Client: A histidine stands out in a loop at this site on the target, a PilT domain protein from Pseudomonadota. The binder is a 64-residue minibinder.

The target sequence is: MGSGVGPLNFILDTNAVIYLQKGLLDETLPHGRIAISMISEIELRGFPGLVTDQETRLLRFLDSIQIIGLSHDIKEEAIRLRRDHRLKLPDAIIAATAITYGAVLLSNDEHLHGVTGLNCRKLALKQ

The starting design is: QSEEEIFQYFKNQFEILVFQTLNAEDLEKNFKSFLEYLREQTDNEEIIKYFIDLYERRLARLRQ

The two are predicted to dock like this:
Amino acid sequence: MGSGVGPLNFILDTNAVIYLQKGLLDETLPHGRIAISMISEIELRGFPGLVTDQETRLLRFLDSIQIIGLSHDIKEEAIRLRRDHRLKLPDAIIAATAITYGAVLLSNDEHLHGVTGLNCRKLALKQ
Amino acid sequence: QSEEEIFQYFKNQFEILVFQTLNAEDLEKNFKSFLEYLREQTDNEEIIKYFIDLYERRLARLRQ
Repeated sequence: MGSGVGPLNFILDTNAVIYLQKGLLDETLPHGRIAISMISEIELRGFPGLVTDQETRLLRFLDSIQIIGLSHDIKEEAIRLRRDHRLKLPDAIIAATAITYGAVLLSNDEHLHGVTGLNCRKLALKQ
Repeated sequence: QSEEEIFQYFKNQFEILVFQTLNAEDLEKNFKSFLEYLREQTDNEEIIKYFIDLYERRLARLRQ
């Protein structure tokens, strides 16, 4: 399980985890405590065709980070984000999670980089 | 920060590093940065040796 000590620094969106898994980043992640939304866990683990080796690696990774559920505060923030920024539901929940925790969202999604109140940073990809 | 918290933090960070690293060359590069940061956070040689041993075992597996 993820640690509950210290402030949460970074949240990865779903695609950032996929980039990690596939070795596509041209950097290591920044130092700090890392989490994902449970929405991202659902998307990653619920992928049709996920084979045993891929699942084993993914579960070991997920065990090393915090996974954040849908609290009342995150829900209310996601509702606001859907209205104000026309975000799709998964993106609204992920962005709302980062805002609620005061964490930096690590994401290469250009739509998320325009969201008010969201501190969003891109990850360098291998060419 | 206690030594236990530092150890647990770096255990988690090592798993993230392993997850993102698919070949020996990248592991060597990424572990160099990992180790530099670890030594900034602790002088505990038992903790440092633990991660060097993990790295060496992982490196050997990637080279097979």

How do they meet?

Consultant: The structures and the effects on binding are all predictions, and may be mistaken. That histidine, target H31, meets Y37 from the binder's second helix. The binder's first helix lays I16 against target F61 and I65, and F19 among target V17, L20, Q21, R57, L58 and F61. Binder E15 and D26 form salt bridges with target R60 and K126, respectively.

Client: The first candidate changes the binder by Q13R. Q13, in the first helix, only grazes target G32 and I34. What happens?

Consultant: It ranks better and becomes the incumbent. R13 hydrogen-bonds to the backbone of target L29, P30 and G32. Arginine is long and carries several hydrogen-bond donors, which probably lets it reach carbonyls that glutamine leaves unused.

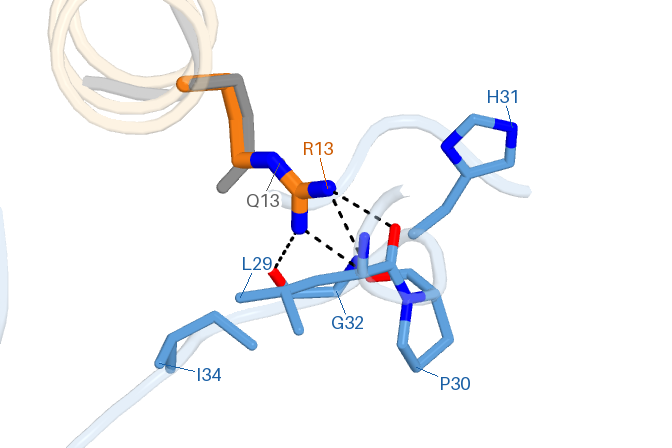
Q13R beside target L29, P30, H31 and G32, with the old side chain gray, the new one orange and target residues blue. The close-ups each come from a single predicted structure, whose polar contacts are dashed; the discussion ignores those that don't recur across predictions.

Client: What about E15L with I16L? In the first helix, E15 lies against target R60 and S64, pairing with the arginine's charge, while I16 touches target I34, F61 and I65.

Consultant: That is a large predicted loss, with no reliable placement of the binder. Leucine cannot form the salt bridge, and it branches differently from isoleucine. Either change could be responsible.

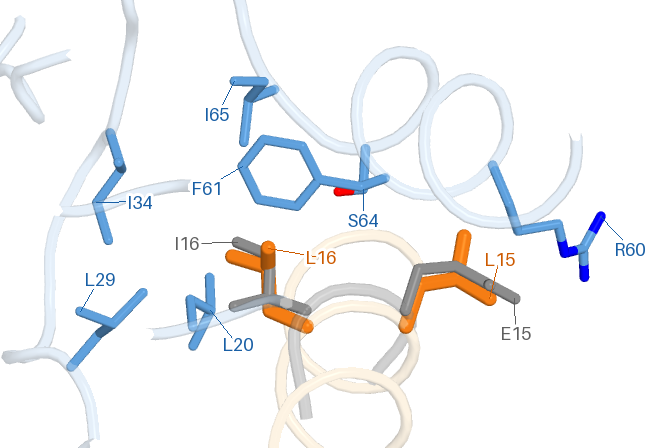
E15L and I16L near target I34, R60, F61, S64 and I65.

Client: Next are Q1N and L22I. Binder Q1, at the chain's tip, touches target M1, and L22, in the loop between helices, rests on target G23.

Consultant: The candidate ranks worse. N1 finds no lasting contact, I22 only brushes target Q21, K22 and G23, and binder E15 stops packing against target R60. Branching nearer the backbone may suit this loop less well, though the two changes cannot be separated.

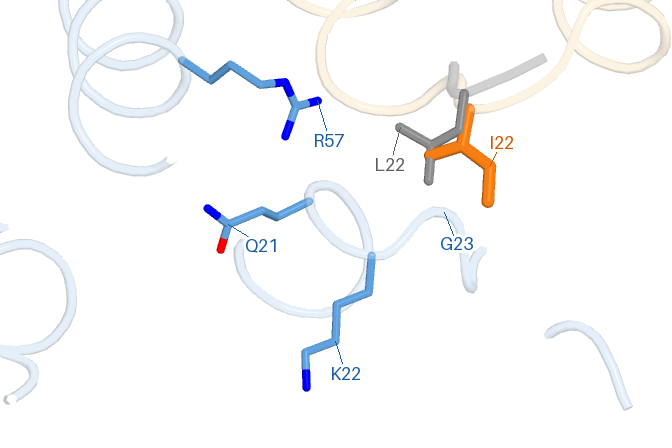
L22I next to target Q21, K22, G23 and R57.

Client: And Y37R alone, at the second-helix tyrosine that lies against target H31?

Consultant: It is a much poorer predicted binder. R37 still touches H31, while binder E15 loses its packing on target R60. The contacts hardly explain so large a drop, but an aromatic ring may support the histidine better than a flexible, charged chain.

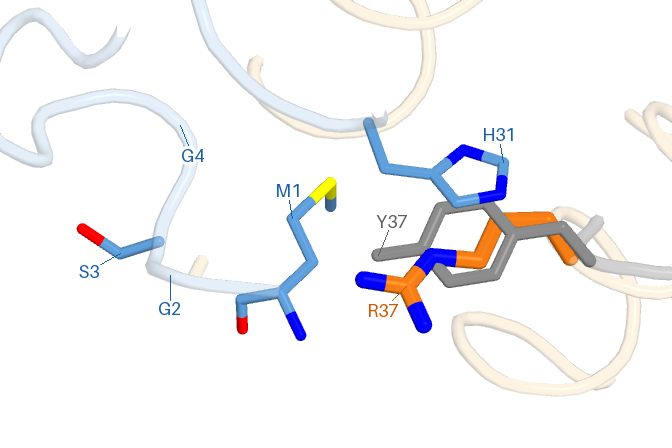
Y37R with target H31 and the stretch from M1 to G4.

Client: Suppose Y9M comes with E15D. Y9, in the first helix, touches target S3 and G32 and hydrogen-bonds to the G32 backbone. E15 has its salt bridge to target R60.

Consultant: The pair is predicted to destabilize the complex greatly, leaving its arrangement uncertain. Methionine lacks tyrosine's ring and hydroxyl, and aspartate keeps the charge but may be too short to reach R60.

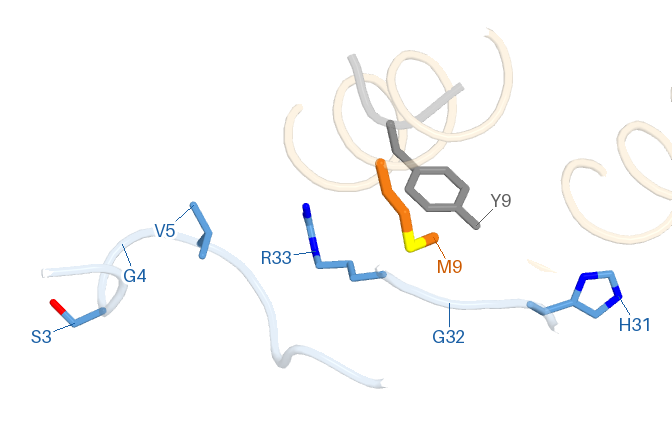
Y9M among target S3, V5, H31 and G32.

Client: How do F10Y and R13K fare? Binder F10, also in the first helix, has no regular partner on the target, and R13 bonds to the backbone of target L29, P30 and G32.

Consultant: They rank far worse, and no dependable binding position emerges. Lysine retains the positive charge but lacks arginine's broad, flat array of donors. That could matter here, as could the added hydroxyl at position 10.

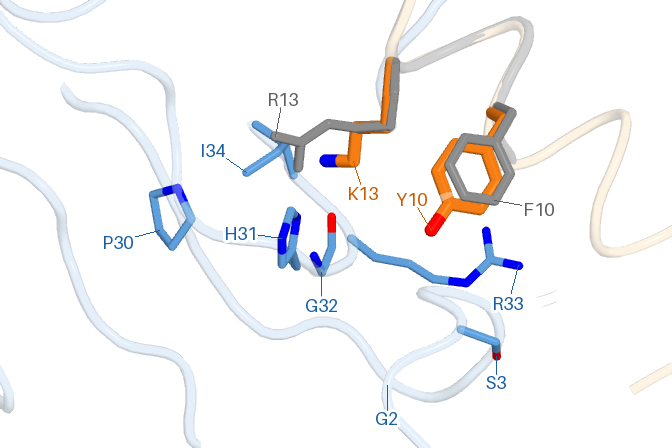
R13K and F10Y, overlaid on the earlier pose, near target P30, H31 and G32.

Client: Then E5W with R13E? Binder E5, early in the first helix, touches target V5, and R13 has those same backbone bonds.

Consultant: A large predicted loss follows, without a credible docking. Glutamate cannot donate hydrogen bonds to carbonyls and would probably repel them. The bulky tryptophan may contribute too.

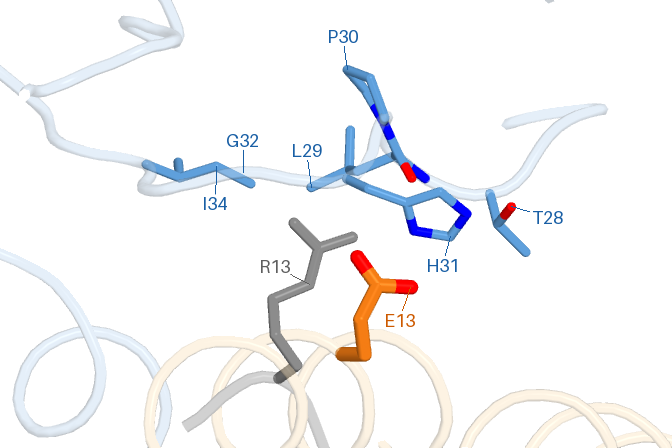
R13E facing the target loop from T28 to G32.

Client: What if Q1M accompanies R13Y, replacing the binder's contact with target M1 and the arginine on the loop backbone?

Consultant: This is a poorer predicted binder. Binder M1 makes no persistent contact. Y13 bonds to the target L29 backbone and leans on H31, but the bonds to P30 and G32 are gone. Binder I16 trades target I34 for L29, and E15 no longer packs against target R60 or S64. A single hydroxyl probably replaces only part of what arginine offers.

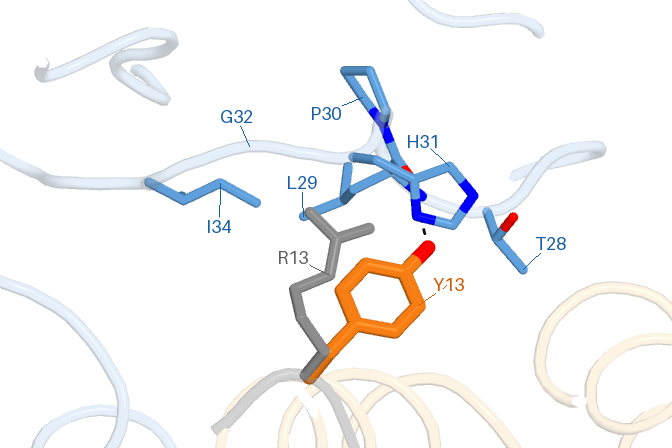
R13Y alongside target L29, P30, H31 and G32.

Client: Another candidate combines E15L and I16G. Binder E15 pairs with target R60, and I16 sits against target I34, F61 and I65.

Consultant: It ranks far worse, with the binder's position unresolved. Besides the missing salt bridge, glycine would leave a hydrophobic patch uncovered and tends to loosen helices. Both candidates carrying E15L fare badly, but neither isolates it.

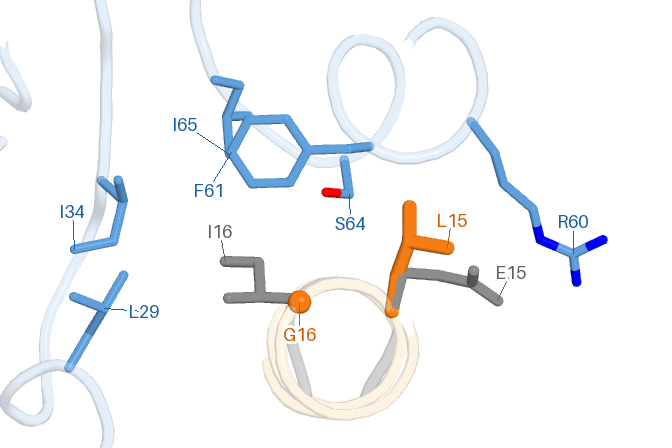
I16G and E15L, overlaid on the earlier pose, near target I34, R60, F61 and I65.

Client: What of N12I and Q20V in the first helix? N12 touches target S64. Q20 lies on target L20 and T28 and hydrogen-bonds to the E27 backbone.

Consultant: They are predicted to destabilize the complex severely, and no trustworthy pose remains. Both replace a polar amide with a branched hydrocarbon. Valine cannot make the bond to E27, and isoleucine may be a poor neighbor for the serine.

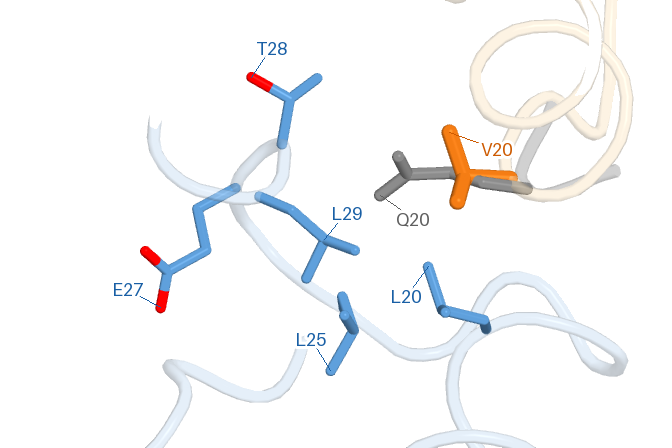
Q20V, overlaid on the earlier pose, beside target L20, E27 and T28.

Client: Consider E5F with D26N. Binder E5 touches target V5, and binder D26, in the second helix, forms the salt bridge to target K126.

Consultant: The predicted loss is large, and the binder has no settled placement. Asparagine keeps aspartate's shape but drops the charge that attracts K126. Still, both candidates with an aromatic residue at position 5 rank far worse, so that change is equally suspect.

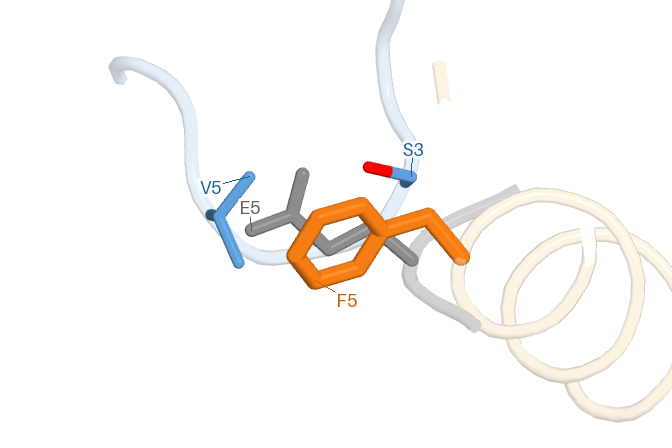
E5F close to target S3 and V5.

Client: And R13N by itself, where the binder's arginine bonds to target L29, P30 and G32?

Consultant: It is a far poorer predicted binder, with no convincing pose. Here the effect belongs to one position. Asparagine can donate hydrogen bonds, but it is shorter even than the original glutamine and probably cannot reach the loop.

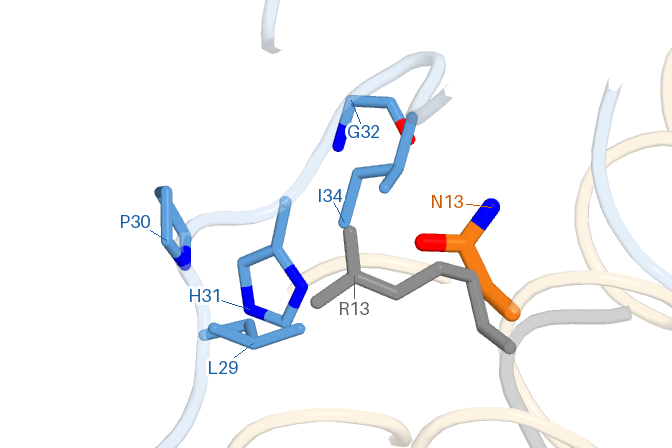
R13N opposite target L29, P30, H31 and G32.

Client: Next come Q20L and N30Y. Binder Q20 touches target L20 and T28 and bonds to the E27 backbone, while N30, in the second helix, also touches T28.

Consultant: The candidate ranks far worse and cannot be placed with confidence. Leucine, like valine, gives up the side-chain hydrogen bond, which suggests that position 20 needs a polar tip. The tyrosine's share is unknown.

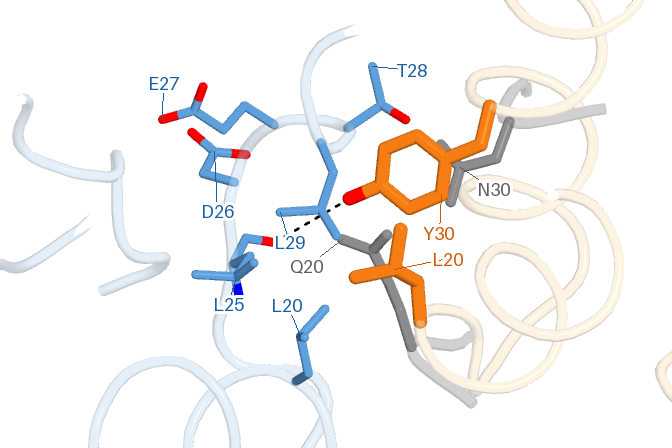
Q20L and N30Y around target L20, E27 and T28.

Client: How about Q1M with N30F? Binder Q1 touches target M1, and N30 touches target T28.

Consultant: That is a predicted gain, and this candidate becomes the incumbent, retaining R13. Binder M1 meets target V5, and F30 spreads across target D26, E27 and T28. Binder K29 gains a salt bridge to target D26, although binder Q20 loses touch with T28. The ring plausibly covers more of the loop than asparagine does, but the credit belongs to the pair.

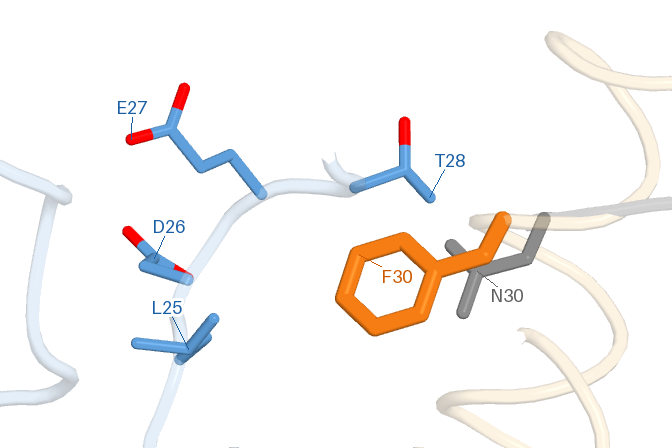
N30F against target L25, D26, E27 and T28.

Client: From there, what do N12D and S33V do? Binder N12 lies on target S64, and S33, in the second helix, has no consistent target contact.

Consultant: They bring a large predicted loss and an uncertain pose. Aspartate adds a charge and removes a donor beside S64, while valine is not especially comfortable in helices. The contacts do not settle the cause.

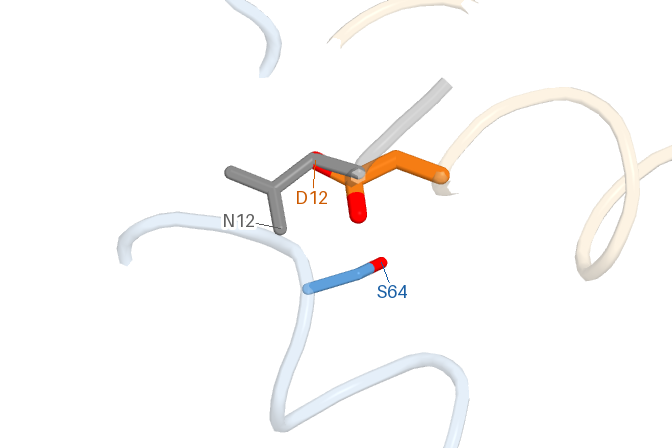
N12D beside target S64.

Client: Take Y9F with R13M. Binder Y9 now touches target V5 and G32 and bonds to the G32 backbone, and R13 bonds to the same loop.

Consultant: The result is a much poorer predicted binder, lacking a reliable pose. Phenylalanine keeps the ring and methionine much of the length, but neither side chain donates a hydrogen bond. Shape alone is probably insufficient here.

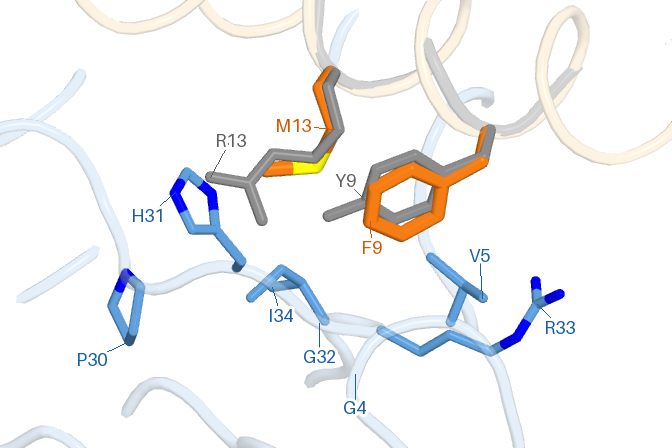
Y9F and R13M, overlaid on the earlier pose, near target V5, P30, H31 and G32.

Client: And if Y9F is paired with R13A, at those same two binder contacts with the loop around target G32?

Consultant: That also ranks far worse, again with no clear docking. Trimming the side chain offers no rescue, consistent with missing hydrogen bonds being the problem. The tyrosine hydroxyl's own contribution remains unseparated.

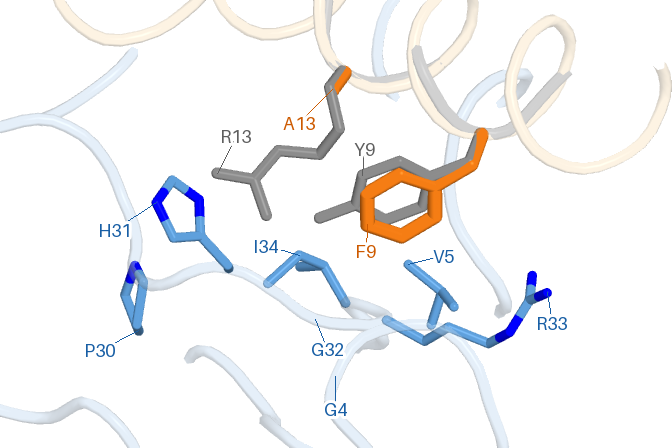
Y9F and R13A, overlaid on the earlier pose, near target V5, P30, H31 and G32.

Client: What about L17A and Y37L? Binder L17, in the first helix, just skims target T28, and Y37 rests on target H31.

Consultant: They are predicted to destabilize the complex greatly, leaving the pose in doubt. Leucine, like arginine earlier, offers H31 no aromatic face. Alanine at 17 might also weaken the binder's internal packing.

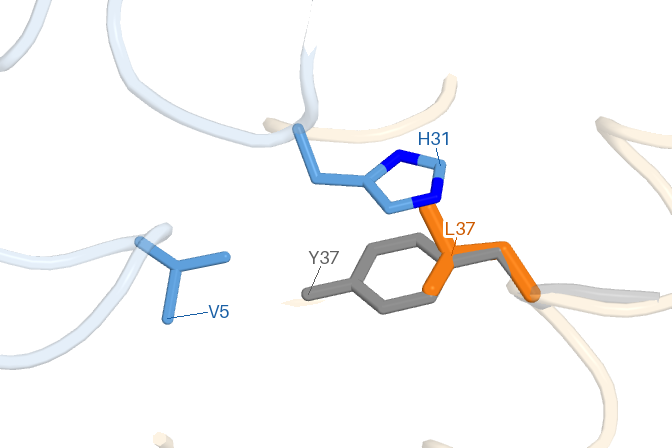
Y37L, overlaid on the earlier pose, with target V5 and H31.

Client: Then F14M and F34E? These binder phenylalanines sit in the first and second helices, and neither keeps a contact with the target.

Consultant: The candidate ranks better and takes over as the incumbent. M14 stays off the target, and E34 only grazes target T28 and H31. Binder Y9 gains a hydrogen bond to H31, and R13 now packs against it. Meanwhile Y9 loses its packing on target G32, R13 its bond to G32, and I16 its contact with target I34. The benefit seems indirect, perhaps a small resettling around the histidine, and cannot be assigned to either change.

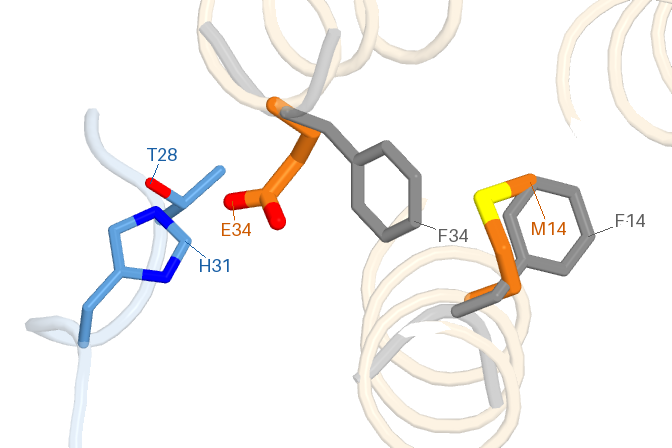
F34E and F14M with target T28 and H31.

Client: Which design is best overall?

Consultant: That one, carrying Q1M, Q13R, F14M, N30F and F34E. It is a far better predicted binder than the start, with a confidently modelled interface.

Its sequence is: MSEEEIFQYFKNRMEILVFQTLNAEDLEKFFKSELEYLREQTDNEEIIKYFIDLYERRLARLRQ

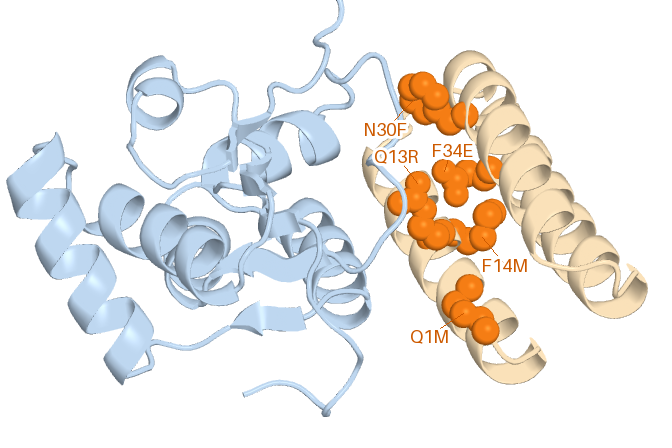
The whole final complex, with the target pale blue, the binder pale orange and side chains that differ from the start as orange spheres.

Client: So what does this target want from a binder?

Consultant: The predictions favor hydrogen bonds and aromatic packing along the target loop from D26 to G32. The clearest evidence is for binder R13, a long donor reaching the backbone, and Y37, a ring against target H31. Support for binder Y9, Q20 and F30 comes from paired changes: a hydroxyl for target H31 and G32, an amide for the E27 backbone, and a ring over D26 to T28.

Binder I16 and F19 supply hydrophobic packing around target F61, though F19 is never varied, and N12 and L22 cover target S64 and G23. The favored design also matches charges, placing binder E15, D26 and K29 opposite target R60, K126 and D26, respectively.

The predictions argue against shortening the side chain at binder position 13 or replacing the ring at 37. More tentatively, they argue against aromatic bulk at 5, neutralizing the paired acids, and swapping hydrogen-bonding side chains for hydrocarbons. Even conservative changes deserve caution, since reach and geometry appear to matter alongside charge.